A tryptophan on a strand marks one edge of a largely hydrophobic site on the terminase small subunit from Tsarbombavirus. A two-helix minibinder of 63 residues lies across this surface. All structures and binding outcomes here are computational estimates, and none has been measured.

Target sequence: MAKNNDARILALKKLIEEKREKLGDWNEILKTETNCVFIWNNEKKNIRVLREDELPFFISLFHSLIVSAETQDLPLASVKMSGNSVQGMLNDCKARFTQLTKAEELRDLQRAEAKLDKLLSEDKKTELELDDLEGMLKGDKE

Starting binder: MKEKIEKYRKMFDDIIDEFVEAFKEYFRDKNEDEDEIEEAEDAIEELVEDAKEAFEKFIKRLS

In silico complex, binder last:
Amino acid sequence: MAKNNDARILALKKLIEEKREKLGDWNEILKTETNCVFIWNNEKKNIRVLREDELPFFISLFHSLIVSAETQDLPLASVKMSGNSVQGMLNDCKARFTQLTKAEELRDLQRAEAKLDKLLSEDKKTELELDDLEGMLKGDKE
Amino acid sequence: MKEKIEKYRKMFDDIIDEFVEAFKEYFRDKNEDEDEIEEAEDAIEELVEDAKEAFEKFIKRLS
């Protein structure tokens, strides 16, 4: 009998729970709407079209504009860019960056959960299938 | 790297132009006297120079 496999499955369930806790309140982050727009090439573009590697630039730019406007006593709160405040643009860029950087981790975890559920529902367990799942969850790059 | 820097520079220019125009519209609508308008334009110029400095630091970190 495969008693060792039952213990391995329990350990994998615990590891999945630990990784899900590490991701925190992921569903709320995914539900955050990033609705601000900006002008590029005479078109209004939603912040959601910005790539993960572009967002740090925009975060840095909007932060510097806020700081400079405060230093120069410019009425930042009284102006809008395409209907958005500069603070709102910064907040949306930060939220979008978090969404993009967490999505891959969540997809990996969801795949691991699906593989574990399949092993449990088929009532068949092989050392190879469990080795693969352990590699997925413990093959960590932090 | 050259293509990426050109993309960032275009995005920077477009955003700065919109931001500067938003401030200019605000001050025109306030109907300020000429001394106050000149002060505002000077402050906007300093903001643009500050943003350019921050942008150049960002570009240097890419190289």

Each candidate mutates the best design so far and is compared with it.

## Candidate 1

F23V shortens a phenylalanine on the binder's first helix that rests against the target's Leu74, Pro75, Leu76 and Val79. Predicted affinity decreases. Valine reaches only Val79, so it is probably too short to cover this loop.

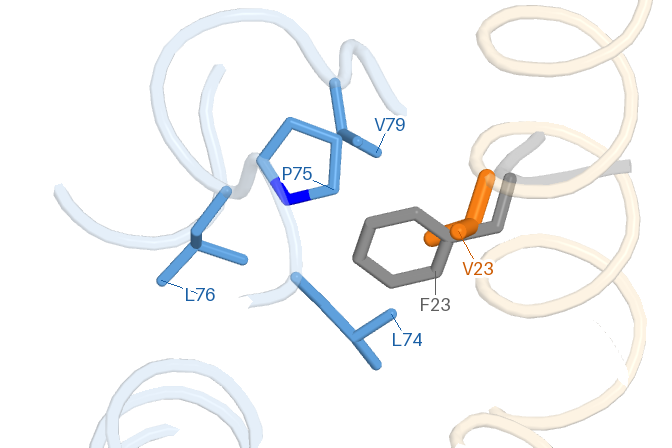
F23V beside target Leu74, Pro75, Leu76 and Val79, with the old side chain gray, the new one orange and target residues blue. These views use one predicted model apiece and draw its polar contacts as dashes; the text counts only contacts that most of the models share.

## Candidate 2

E18F, F23Y and D50G replace the same phenylalanine and two acids: the glutamate hydrogen-bonds to target Ser82, the aspartate to target Ser68. The candidate comes out behind in the prediction. Both acids' hydrogen bonds disappear, while the tyrosine bonds to the backbone of target Pro75 but leaves Leu76. Any of these changes could contribute.

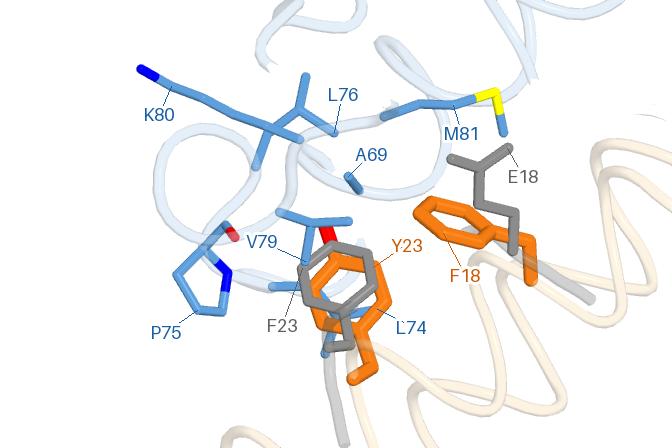
F23Y and E18F with target Leu74, Pro75, Leu76, Lys80 and Met81.

## Candidate 3

D14E lengthens a first-helix aspartate that hydrogen-bonds to the backbone of target Asn41. Predicted affinity is essentially unchanged. Glutamate keeps the bond and adds contact with target Trp40, apparently to little effect.

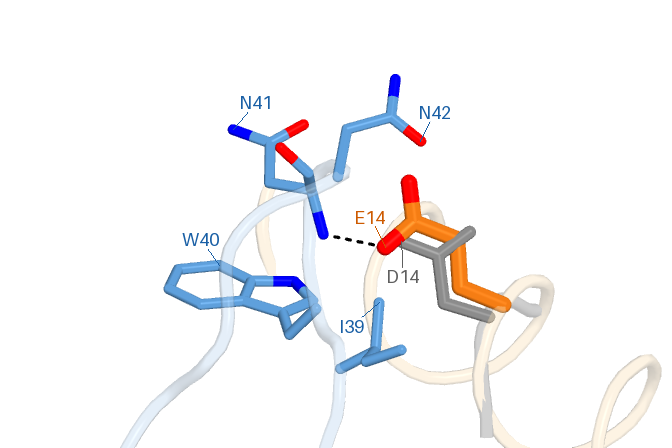
D14E with target Ile39, Trp40, Asn41 and Asn42.

## Candidate 4

I15F, F19H and I44V alter three hydrophobic contacts. Binder Ile15 touches target Phe58, Leu61, Phe62 and Met81; binder Phe19 touches target Leu65, Leu76, Met81 and Val86; binder Ile44 touches target Leu74. Predicted affinity decreases sharply, and no reliable binding arrangement emerges. Crowding at position 15 or polarity at 19 could be responsible.

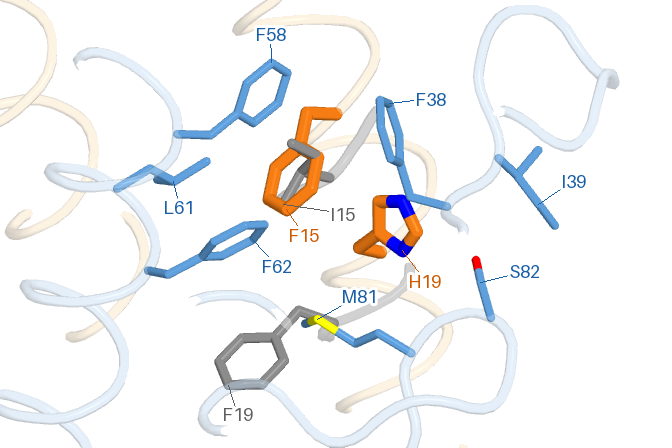
I15F and F19H with target Phe38, Phe58, Leu61, Phe62 and Met81.

## Candidate 5

L47F and A51L enlarge two second-helix residues. The leucine lies against target Leu65, Ser68, Ala69 and Leu74, whereas the alanine only grazes Leu65. This candidate is expected to be a stronger binder, and both mutations are carried forward. Binder Phe47 keeps the same partners, and Leu51 reaches target Ser64, Leu65 and Ser68. Together they probably fill the space against the target helix better.

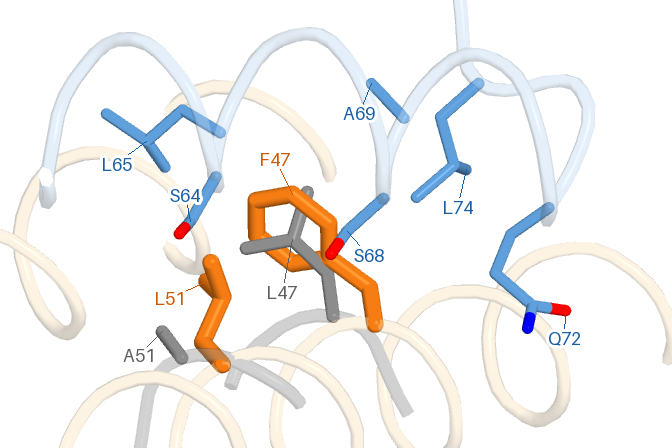
L47F and A51L with target Ser64, Leu65, Ser68, Ala69 and Leu74.

## Candidate 6

I44L reshapes a contact with target Leu74, and F58Y adds a hydroxyl to a binder ring lying against target Pro56, Phe57 and Ser60. The pair comes out far behind in the prediction. The binder cannot be placed with confidence, so contacts do not explain the cost of these conservative mutations.

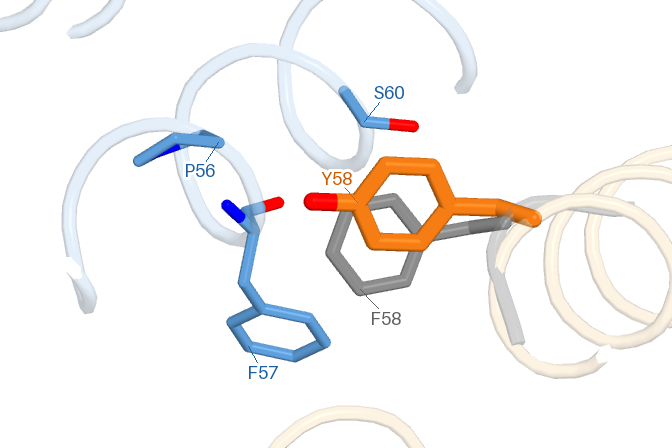
F58Y laid onto the earlier design's pose, with target Pro56, Phe57 and Ser60.

## Candidate 7

E18Y replaces a first-helix glutamate that now only brushes target Ile39 and Met81. Predicted affinity increases, and the mutation is kept. Tyrosine lies against target Lys80 and Met81 and hydrogen-bonds to the Lys80 backbone. A ring tipped with a hydroxyl seems to suit a loop offering both nonpolar surface and accessible backbone.

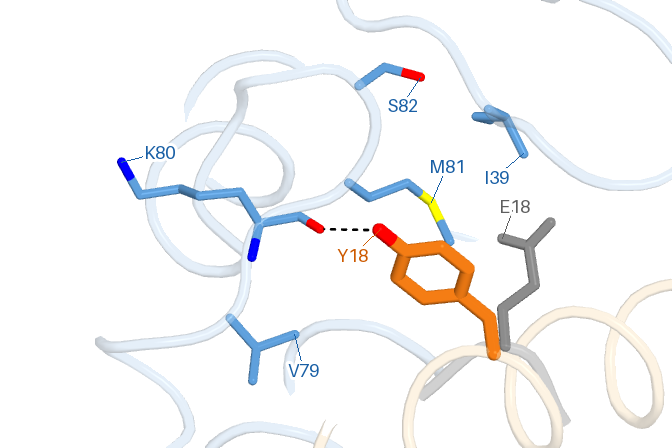
E18Y with target Ile39, Lys80, Met81 and Ser82.

## Candidate 8

F19L, F23K and A43R change two binder rings that share target Leu76 and Val79, along with an alanine against target Leu74. A much weaker binder is expected, and its placement is uncertain. Positive charges beside this hydrophobic loop are a plausible cause, as is the loss of aromatic packing.

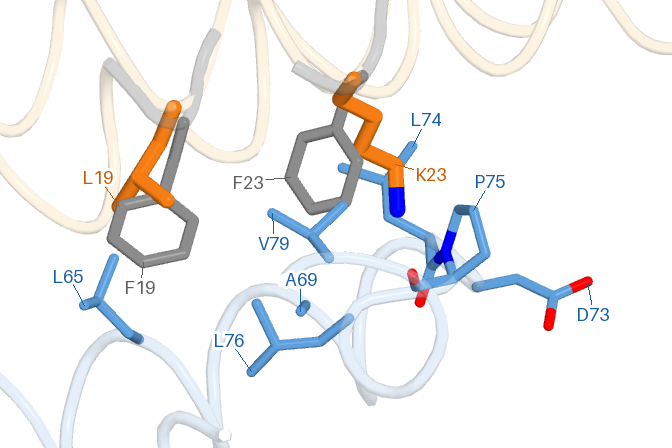
F23K and F19L laid onto the earlier design's pose, with target Leu65, Leu74, Leu76 and Val79.

## Candidate 9

M11A, F12H and A43S replace a methionine touching target Phe57 and Phe58, a phenylalanine touching target Phe57 and Leu61, and the alanine against target Leu74. The candidate comes out ahead in the prediction, and all three are retained. Binder Ala11 meets target Trp40 and Phe57, the histidine keeps Phe57, and the serine keeps Leu74. Binder Asp50 also gains a hydrogen bond to target Ser68. The helices may settle more comfortably, but no single mutation can be credited.

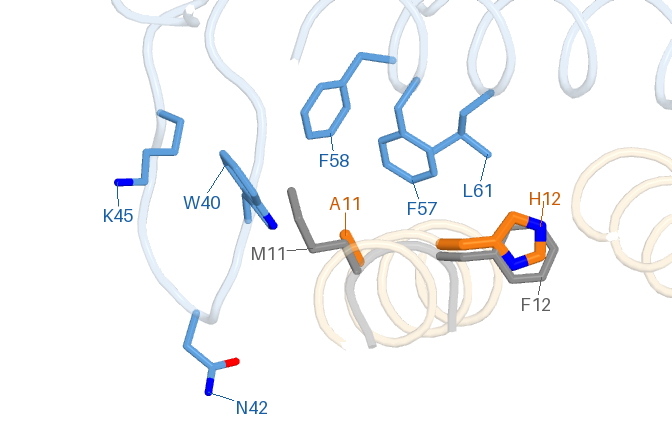
M11A and F12H with target Trp40, Phe57, Phe58 and Leu61.

## Candidate 10

D14E and A54S change an aspartate that now lacks a steady partner and an alanine just within reach of target Ser64. The prediction shows little difference. Glutamate hydrogen-bonds to the backbone of target Asn41 and Asn42, while the serine remains marginal. Binder Asp50 loses target Ser68, possibly offsetting the new bonds.

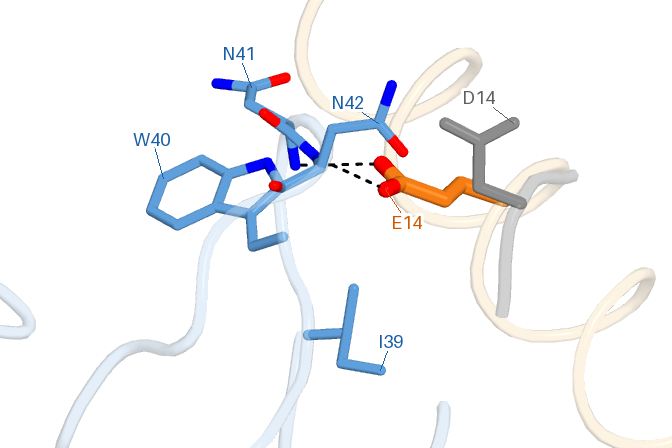
D14E beside target Trp40, Asn41 and Asn42.

## Candidate 11

K7Q, Y8F and D14E combine that aspartate mutation with changes to a lysine grazing target Trp40 and a tyrosine bonded to the backbone of target Asp53. Predicted affinity holds level. Binder Phe8 loses the bond but stays against target Phe57, and the glutamate again bonds to target Asn41 and Asn42. These peripheral polar contacts appear exchangeable.

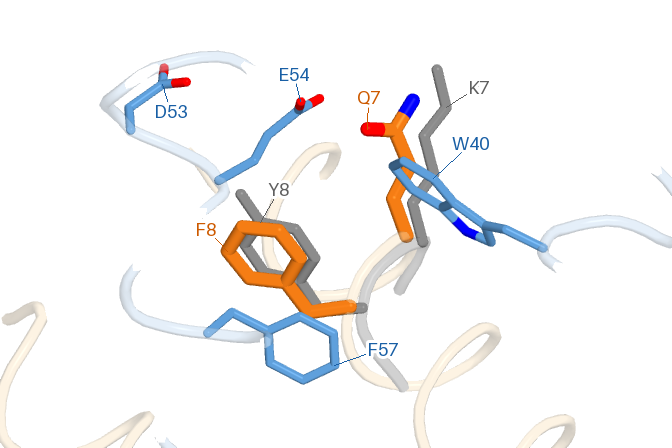
Y8F and K7Q with target Trp40, Asp53, Glu54 and Phe57.

## Candidate 12

Y18R and F23H replace the binder rings covering target Lys80 and Met81 and the loop around target Pro75. Predicted affinity decreases greatly. The binder adopts a different position, with the arginine lacking a stable partner and the histidine against target Phe57. Losing both hydrophobic contacts probably releases the loop.

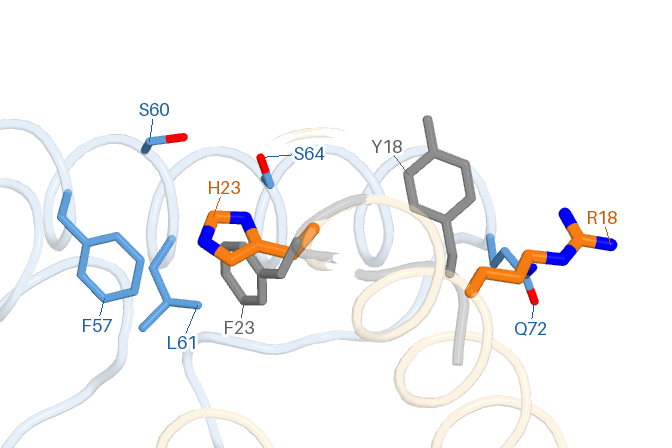
F23H and Y18R, with the old binder laid onto the new pose, near target Phe57, Ser60 and Leu61.

## Candidate 13

E46S and A54R alter second-helix residues that touch target Gln72 and skim target Ser64, respectively. The candidate draws level in the prediction. Serine keeps the Gln72 contact, and arginine extends over target Ser64 and Val67, suggesting that extra contact along this rim adds little.

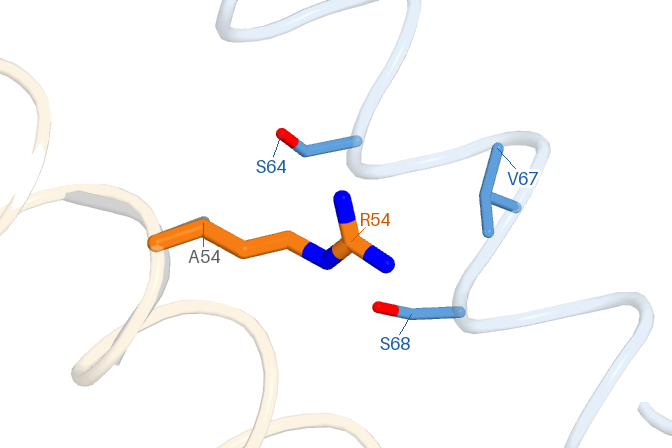
A54R with target Ser64, Val67 and Ser68.

## Candidate 14

F19K replaces the ring nestled among target Leu65, Leu76, Val79, Met81 and Val86, while E46D shortens the glutamate beside target Gln72. This is expected to be a far weaker binder, with no dependable placement. Burying a lysine is the likelier cause, since position 46 has already accepted serine.

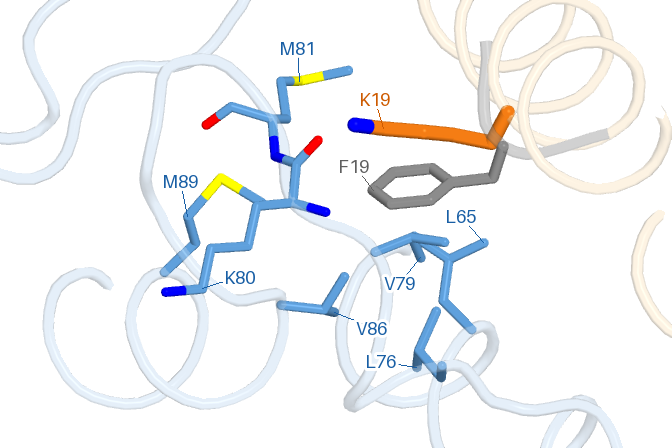
F19K laid onto the earlier design's pose, with target Leu65, Leu76, Val79, Met81 and Val86.

## Candidate 15

E46Q removes the charge from the binder glutamate touching target Gln72. Predicted affinity scarcely moves. Glutamine keeps that contact, so the charge seems unnecessary.

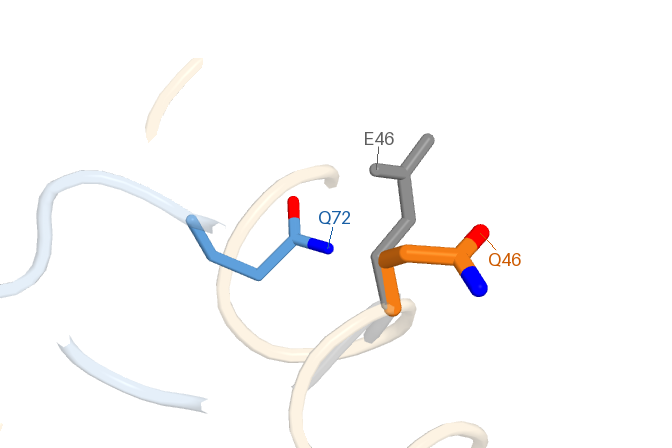
E46Q with target Gln72.

## Candidate 16

K7E reverses a charge near target Trp40, and F47M replaces the ring against target Leu65, Ser68, Ala69 and Leu74. Similar binding is expected. The glutamate stays peripheral, and methionine retains target Leu65 and Leu74, which may be the contacts that matter most here.

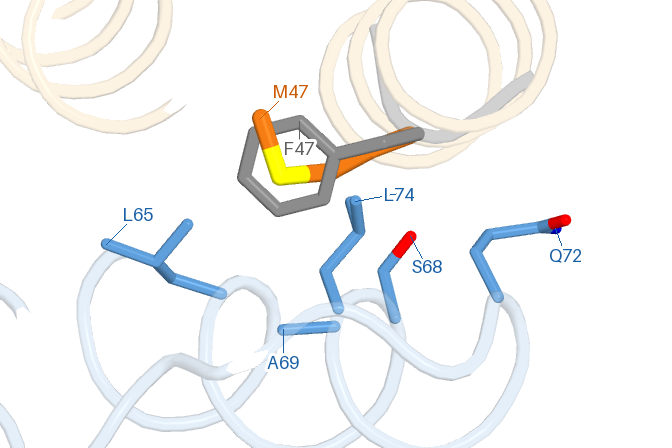
F47M with target Leu65, Ser68, Ala69 and Leu74.

## Candidate 17

F23L changes the binder ring spanning target Leu74, Pro75, Leu76 and Val79. Predicted affinity stays about the same. Leucine holds Pro75 and Val79, and binder Phe19 gains target Met89. Unlike valine in the starting design, leucine apparently reaches far enough.

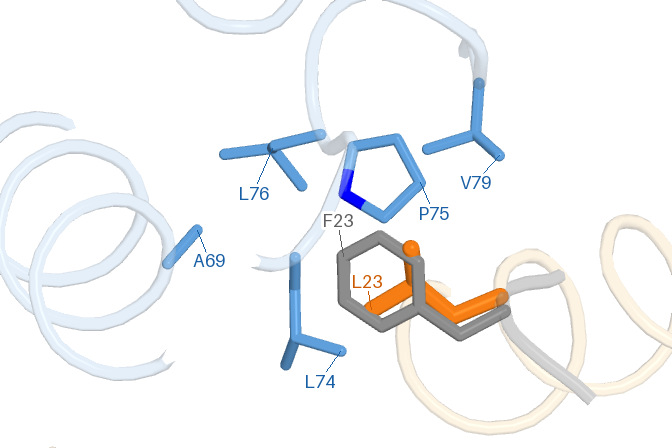
F23L with target Leu74, Pro75, Leu76 and Val79.

## Candidate 18

E46L puts a hydrophobic side chain in place of the glutamate against target Gln72. The prediction again shows no clear change. Leucine keeps the contact, and binder Ser43 adds a hydrogen bond to the Gln72 backbone. Position 46 appears fairly indifferent to chemistry.

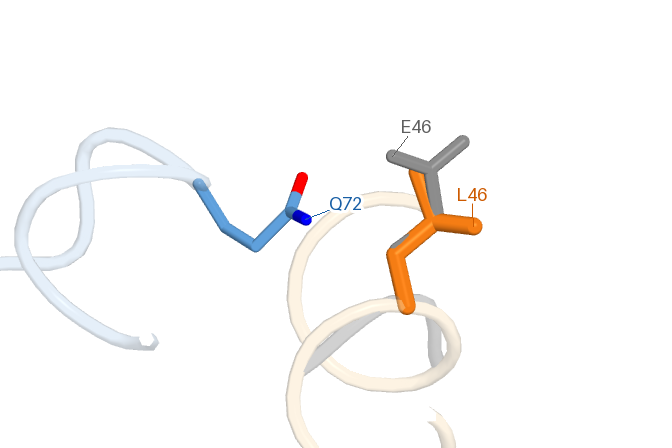
E46L with target Gln72.

## The resulting design

Candidate 9 is the best design overall, carrying M11A, F12H, E18Y, A43S, L47F and A51L. It comes out far ahead of the starting binder in the prediction, with a confidently modelled interface.

Final binder: MKEKIEKYRKAHDDIIDYFVEAFKEYFRDKNEDEDEIEEAEDSIEEFVEDLKEAFEKFIKRLS

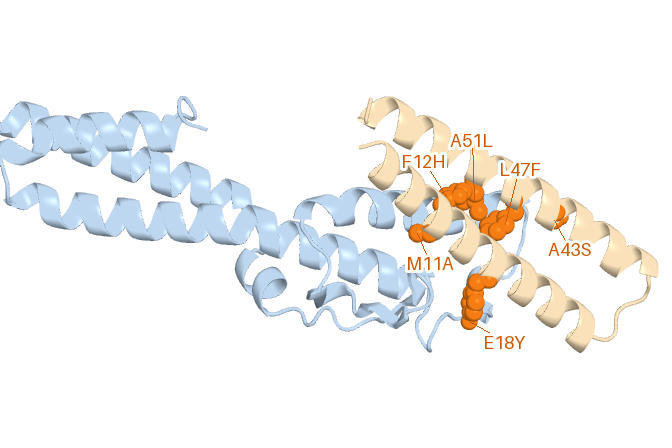
The whole final complex, with the target pale blue, the binder pale orange and side chains that differ from the start as orange spheres.

## What the predictions favor

The predictions favor a hydrophobic center built on binder Ile15 and Phe19, with phenylalanine or leucine at position 23 to reach the target's Pro75 loop. Tyrosine at binder position 18 adds packing and a backbone hydrogen bond. On the second helix, large nonpolar residues at 47 and 51 cover target Leu65, while binder Phe55 and Phe58 meet target Phe57. Binder Ala11, His12 and Ser43 are favored as a set.

Binder positions 7, 14, 46 and 54 tolerate variation without predicted gain. The changes to avoid are valine at 23 and, judging from combined mutations only, lysine or histidine at 19 or 23 and the pairing of I44L with F58Y.